# Fitting a minibinder to ribonuclease H

How does a small helical protein cover exposed aromatic rings while also satisfying the charged and polar groups around them? This site on bacterial ribonuclease H poses that problem, with tryptophans and a tyrosine among arginines and glutamates, next to a loop bearing alanines, lysines and a leucine. All structures and binding effects here are predicted by computation, not measured in a laboratory.

Target sequence: MTHIRAIYTDGACEGNPGPGGWGVVIYFTDGSVHELGGHHPATTNNRMELQAAIEALKAWRQLAPGSAIALYTDSEYVLRGITEWIHHWKRRGWKTAAKKPVLNQDLWQELDALNDPLVQWHHVRGHRGDVGNERCDLIARRLSRGQPIALRTLPPPLG

Starting 91-residue binder: MNPLLELLSNDKAIQELIEALRTLPEGEIERYIGEFSRELAADVLQVVYEFASRRELAEIVEIFERRARERSASEQVRYVAEGLSRHYASL

Backbone model:
Amino acid sequence: MTHIRAIYTDGACEGNPGPGGWGVVIYFTDGSVHELGGHHPATTNNRMELQAAIEALKAWRQLAPGSAIALYTDSEYVLRGITEWIHHWKRRGWKTAAKKPVLNQDLWQELDALNDPLVQWHHVRGHRGDVGNERCDLIARRLSRGQPIALRTLPPPLG
Amino acid sequence: MNPLLELLSNDKAIQELIEALRTLPEGEIERYIGEFSRELAADVLQVVYEFASRRELAEIVEIFERRARERSASEQVRYVAEGLSRHYASL
Repeated sequence: MTHIRAIYTDGACEGNPGPGGWGVVIYFTDGSVHELGGHHPATTNNRMELQAAIEALKAWRQLAPGSAIALYTDSEYVLRGITEWIHHWKRRGWKTAAKKPVLNQDLWQELDALNDPLVQWHHVRGHRGDVGNERCDLIARRLSRGQPIALRTLPPPLG
Repeated sequence: MNPLLELLSNDKAIQELIEALRTLPEGEIERYIGEFSRELAADVLQVVYEFASRRELAEIVEIFERRARERSASEQVRYVAEGLSRHYASL
């Protein structure tokens, strides 16, 4: 049976704040690839990194629910937030230690709701030749600039 | 009381943070960071990850990496330095 082998995510923004884009690349065990991406006219780097992770988990839940997956990001913000900081934020009612509202709380709450113990979060170093990360970076950067990019998609089911 | 905590409560204060870090006597960074919890160290990372420009980040990374190499460096200084270095490498 075809399973997800790995998911890569990346976000980009022209200026910070500015126009942004996000990319997701899903590799399957049979060698097929499914890609997603989007544009936002006014956003930040961190919001696009979060959006990429959100869309990756939405796709995972649709395509392969109940399967363990490796999810890769080059965003230290996303990685530390979802694996460590989220526990403190939830305990403190979504306040930082300085008693300020958690930045990007809307997206953090959405990501937390999509997260699952079956998701294994991994760091990948950006711009170091990782093919999946480089493809996600290209998708995110093209879309942040409003430039087209052809996304690889799965064939329609049963046809 | 903790000047770093007050600066971190102001989300436009990243340049003020850099100036404070540059002007503190050797060892004072460790005192301020060594006094605060892992959660306060995480606040430093959150503010820097959100608001620091690439140039500002390079300056902060240099400061924390230098301090983290000292044998006396606290766990919190090393935690912050590691986070900053990994973030910078991803840009």

Every mutation is in the binder, and each mutant is made from the best design so far and compared with it.

## The edges of the interface

What happens when Leu5Glu in helix 1 joins Tyr79Thr in helix 6?

Result: The mutant is expected to be a much weaker binder, with no reliable bound structure. Leu5 rests on target Ala98, while Tyr79 hydrogen-bonds to target Arg80, Glu84 and Trp85. Glutamate puts charge at a nonpolar contact, and threonine probably lacks tyrosine's reach, so either could be responsible.

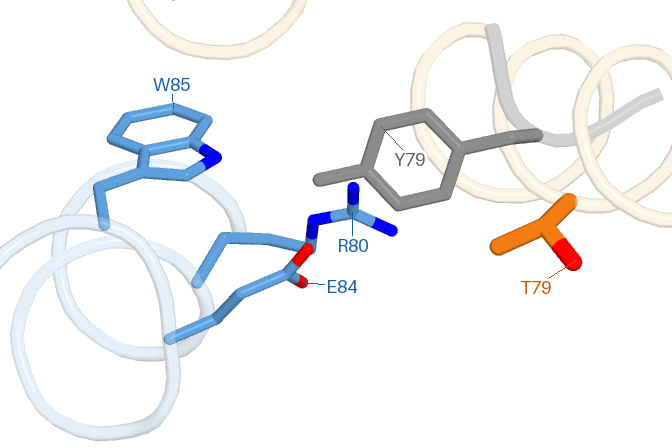
Tyr79Thr beside target Arg80, Glu84 and Trp85, with the old side chain gray, the new one orange and target residues blue. Dashes in these pictures mark polar contacts in a single prediction; a bond that most other predictions lack is treated as absent in the text.

What does reversing a charge in helix 4, Glu39Lys, do?

Result: A far weaker binder is expected, and its placement is uncertain. Glu39 forms salt bridges with target Arg91 and Arg92, so lysine probably turns attraction into repulsion.

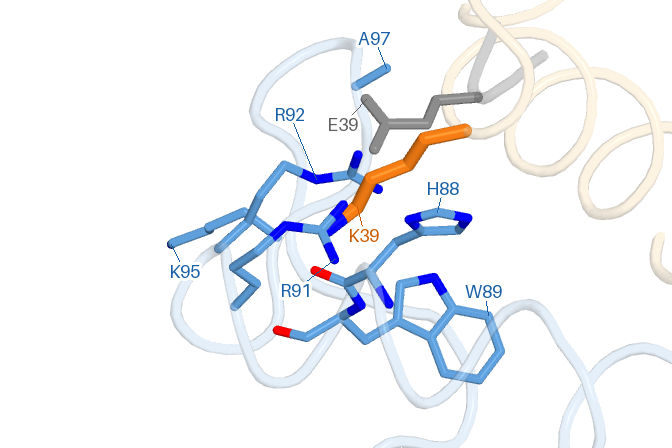
Glu39Lys laid onto the earlier pose, near target His88, Arg91 and Arg92.

How does Asp11Pro, in the loop after helix 1, fare?

Result: It is expected to be a stronger binder and is carried forward. Neither residue steadily touches the target. Elsewhere, binder Asp43 gains a hydrogen bond to target Trp89 and a salt bridge to target Arg92, and Leu5 picks up target Ala97, although Leu91 loses a backbone hydrogen bond to target His127. Proline restricts the backbone and may help position the neighbouring helices.

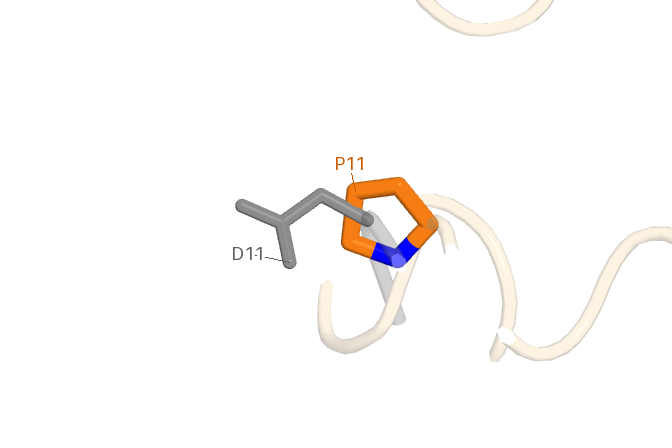
Asp11Pro, with no target residue close enough to be drawn.

## Helix 4 and the aromatic patch

What follows from pairing Glu39Asn with Ala42Val?

Result: This mutant is expected to be a stronger binder, and both mutations stay. Asn39 trades the salt bridge with target Arg91 for a hydrogen bond to target His88. Val42 touches that histidine as well as target Trp85, while binder Arg38 loses its salt bridge to target Glu84. Fuller coverage of the rings may explain the gain, but neither mutation is tested alone.

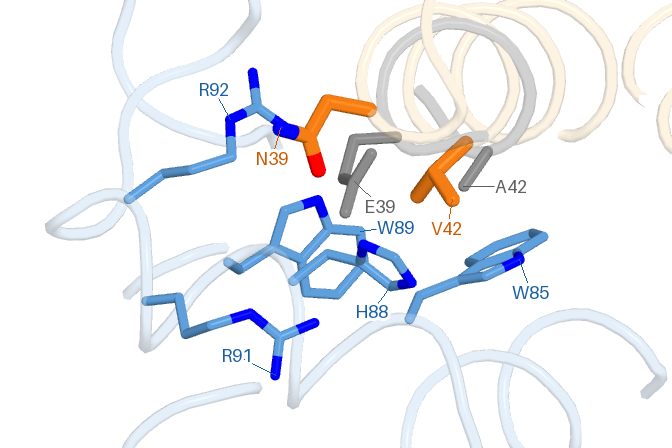
Glu39Asn and Ala42Val beside target Trp85, His88, Trp89, Arg91 and Arg92.

Suppose Val42Ala comes with Tyr49Met, two turns along the helix?

Result: The pair is expected to give a much weaker binder, with no dependable fit. Val42 covers target Trp85 and His88, and Tyr49 lies against target Glu76, Tyr77 and Trp85. Shrinking both may remove too much packing around one tryptophan.

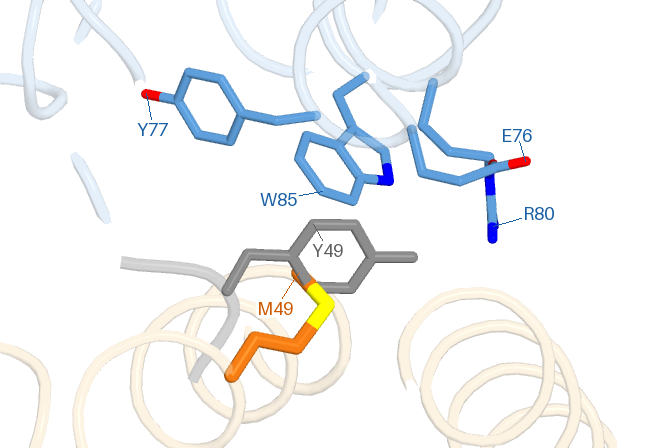
Tyr49Met laid onto the earlier pose, near target Glu76, Tyr77, Arg80 and Trp85.

What about Val42Asp with Phe51Tyr?

Result: A far weaker binder is expected, and no clear pose emerges. Aspartate would press a charge against the rings that valine covers, at the cost of shedding water. Tyrosine adds a hydroxyl where Phe51 meets target Leu103. The charge seems the likelier cause, though the two are not separated.

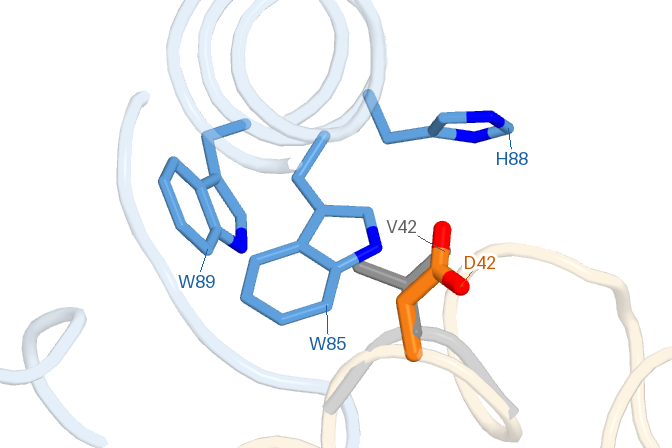
Val42Asp laid onto the earlier pose, near target Trp85, His88 and Trp89.

How does Tyr49Met behave alongside Ile14Asp in helix 2?

Result: This combination is expected to be a weaker binder. Met49 keeps target Tyr77 and Trp85 but loses Glu76. Position 14 has no steady target contact, yet a charge there could disturb the binder's own packing. That would fit binder Leu8 leaving target Ala97 and Ala98. Asn39 also loses its hydrogen bond, and new ones from Leu8 and Glu50 apparently do not compensate.

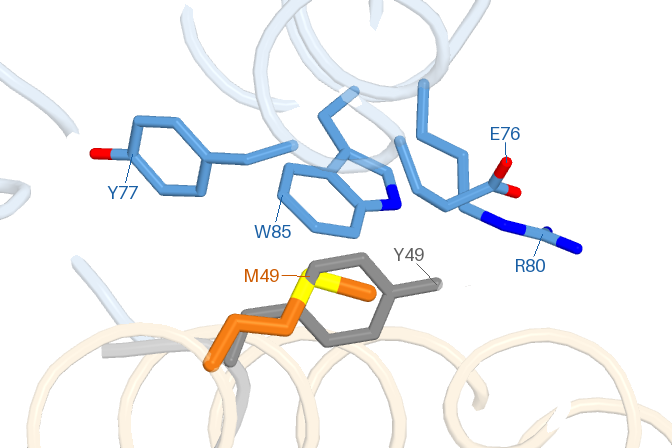
Tyr49Met beside target Glu76, Tyr77, Arg80 and Trp85.

## The contact faces of helices 1 and 4

What is the effect of Ser9Leu in helix 1?

Result: The mutant is expected to be a much weaker binder and cannot be placed reliably. Ser9 only grazes target Ala98, so its contacts do not explain the loss. There may be no room for leucine.

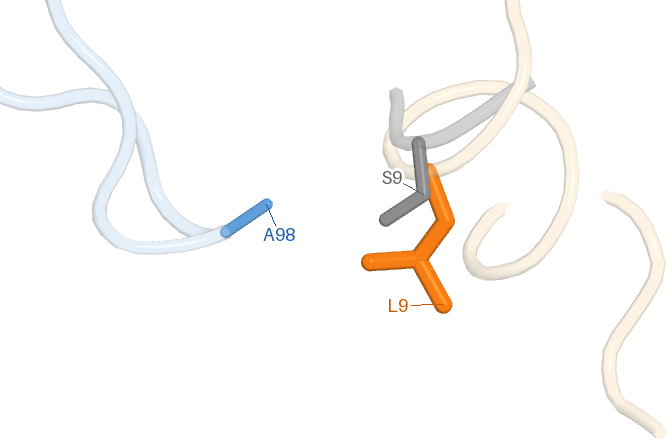
Ser9Leu laid onto the earlier pose, near target Ala98.

What does removing one carbon from helix 4, with Leu45Val, change?

Result: A weaker binder is expected. Valine still touches target Trp85, but binder Arg86 and Ser90 stop packing against target Glu76. The shorter side chain may alter how helix 6 settles.

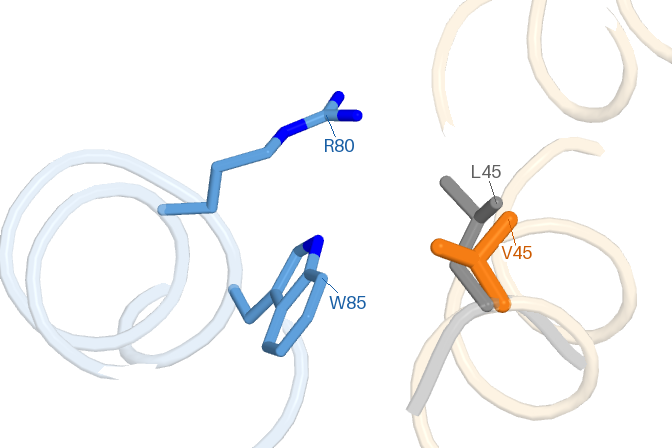
Leu45Val beside target Arg80 and Trp85.

How does helix 1 respond to Leu5Trp with Ser9Val?

Result: This is expected to be a far weaker binder, without a trustworthy pose. Leu5 fits against target Ala97 and Ala98, and Ser9 lies nearby. Both replacements add bulk and may crowd the loop.

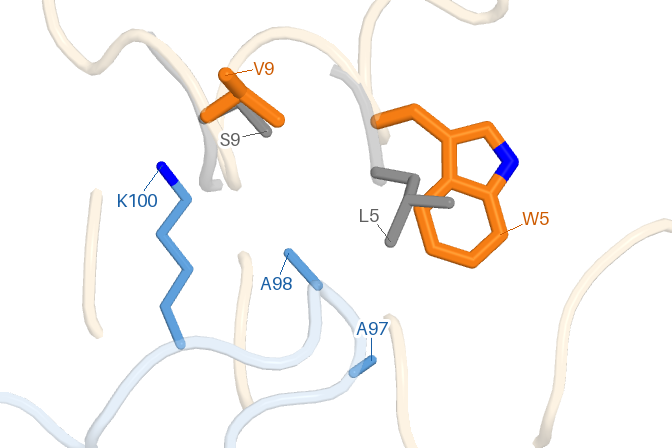
Leu5Trp and Ser9Val laid onto the earlier pose, near target Ala97, Ala98 and Lys100.

## The C-terminal turn of helix 4

Where do Tyr49Ala and Glu50Leu lead?

Result: They are expected to produce a much weaker binder whose position is unresolved. Alanine removes most of the side chain covering target Tyr77 and Trp85. Leucine might still meet target Leu103, but cannot replace Glu50's hydrogen bond to target Asn46. Either loss could matter.

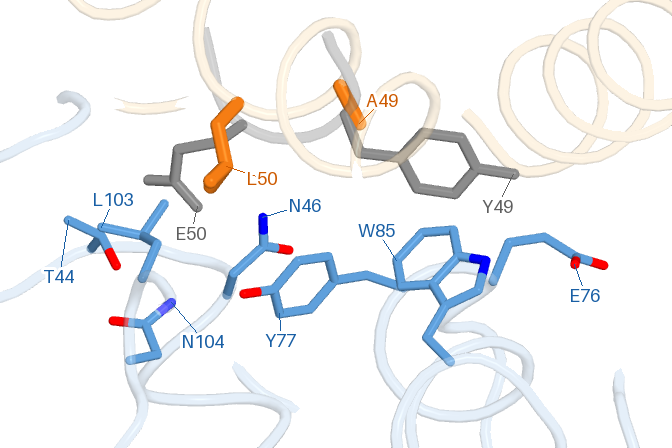
Tyr49Ala and Glu50Leu laid onto the earlier pose, near target Asn46, Tyr77, Trp85 and Leu103.

What if Glu50Lys accompanies Leu8Gln in helix 1?

Result: Here too a far weaker binder is expected, with no settled pose. Glutamine brings a polar amide to Leu8's contact with target Ala97 and Ala98. Lysine reverses the charge near target Asn46 and cannot accept hydrogen bonds as glutamate does. Both may contribute.

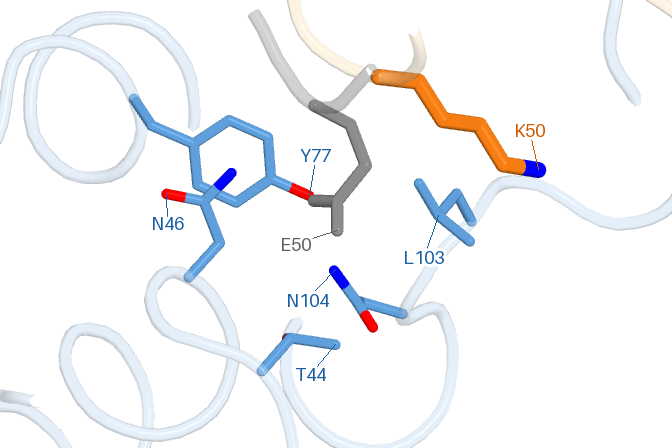
Glu50Lys laid onto the earlier pose, near target Asn46, Tyr77, Leu103 and Asn104.

And what if Tyr49Met is paired with Asn39Glu?

Result: The mutant is expected to be a stronger binder and becomes the best design so far. Glu39 touches target Arg92 but gives up the hydrogen bond to His88 of the target, and Met49 again covers target Tyr77 and Trp85. Binder Glu50 gains hydrogen bonds to target Tyr77 and Asn104, and binder Gln46 reaches target Leu103, while helix 6 loses some contacts. Flexible methionine may let its neighbours settle, and glutamate may suit the nearby arginines. Since Tyr49Met also appears in mutants predicted to be weaker, its partner matters.

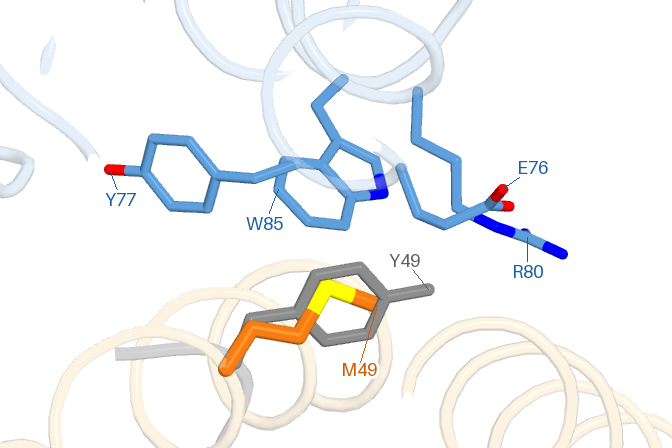
Tyr49Met among target Glu76, Tyr77, Arg80 and Trp85.

## The target loop from Thr96 to Asn104

What comes of combining Leu8Ala with Phe51Ser?

Result: A much weaker binder is expected. Ala8 no longer reaches target Ala97 and Ala98, and Ser51 loses target Leu103. Hydrogen bonds from binder Asp43 to target Trp89 and from Gln46 to target Tyr77 also disappear, suggesting that these outer nonpolar contacts steady the centre.

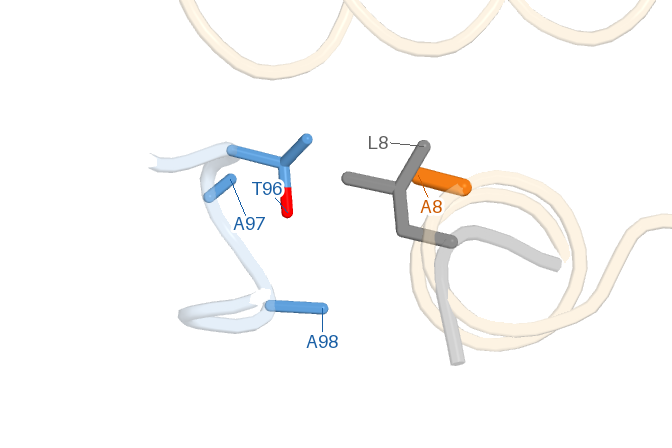
Leu8Ala beside target Thr96, Ala97 and Ala98.

How do Asp43Pro and Glu50Asn affect the design?

Result: It is expected to be a far weaker binder, with no convincing complex. Asp43 links target Trp89, Arg92 and the Ala97 backbone. Proline cannot make those bonds and may bend helix 4, while asparagine may be too short for Glu50's partners. Their shares of the loss are unknown.

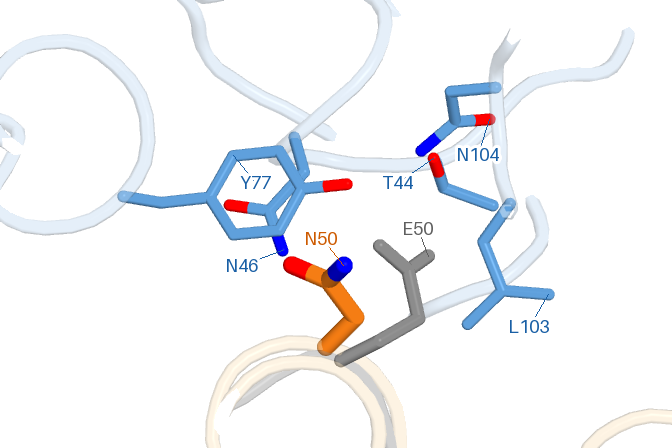
Glu50Asn laid onto the earlier pose, near target Asn46, Tyr77, Leu103 and Asn104.

What does Leu8Tyr do on its own?

Result: This mutant is expected to be a much weaker binder. Tyrosine leaves the target's alanine pair for its Thr96, Lys100 and Leu103. Binder Leu5 loses target Ala97, Val42 loses target His88, and Asp43 loses its bond to target Trp89. The ring seems to gain contacts by displacing others.

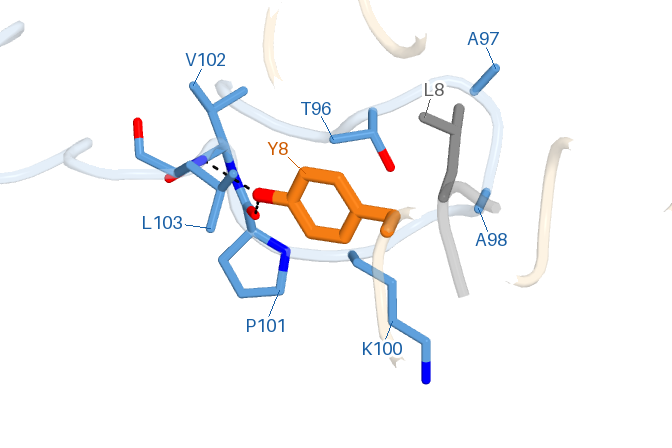
Leu8Tyr beside target Thr96, Ala97, Ala98, Lys100 and Leu103.

## The whole interface

The best design overall carries Asp11Pro, Ala42Val and Tyr49Met, with position 39 back at glutamate. It is expected to be a much stronger binder than the start, and its interface is modelled with confidence.

Final sequence: MNPLLELLSNPKAIQELIEALRTLPEGEIERYIGEFSRELAVDVLQVVMEFASRRELAEIVEIFERRARERSASEQVRYVAEGLSRHYASL

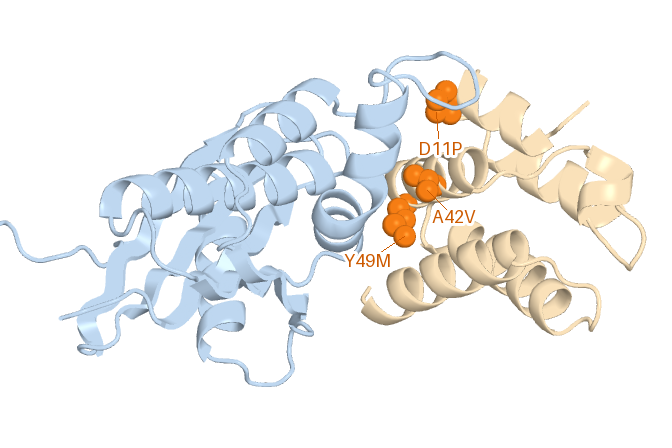
The final complex, with the target pale blue, the binder pale orange and the side chains changed by Asp11Pro, Ala42Val and Tyr49Met as orange spheres.

What, then, does this target want? The predictions favor a nonpolar stripe of binder Val42, Leu45 and Met49 over target Trp85, with leucines at 5 and 8 on the alanine pair and Phe51 on target Leu103. They favor polar partners alongside: carboxylates at binder positions 43 and 50, glutamine at 46 and tyrosine at 79, though these are inferred from contacts or paired mutations. Position 39 accepts glutamate or asparagine, and proline suits position 11.

The single mutants argue against lysine at 39, leucine at 9, tyrosine at 8 and shortening Leu45. Less directly, the pairs warn against charge at 5, 14 or 42, proline within helix 4, and trimming the nonpolar side chains that meet the target loop.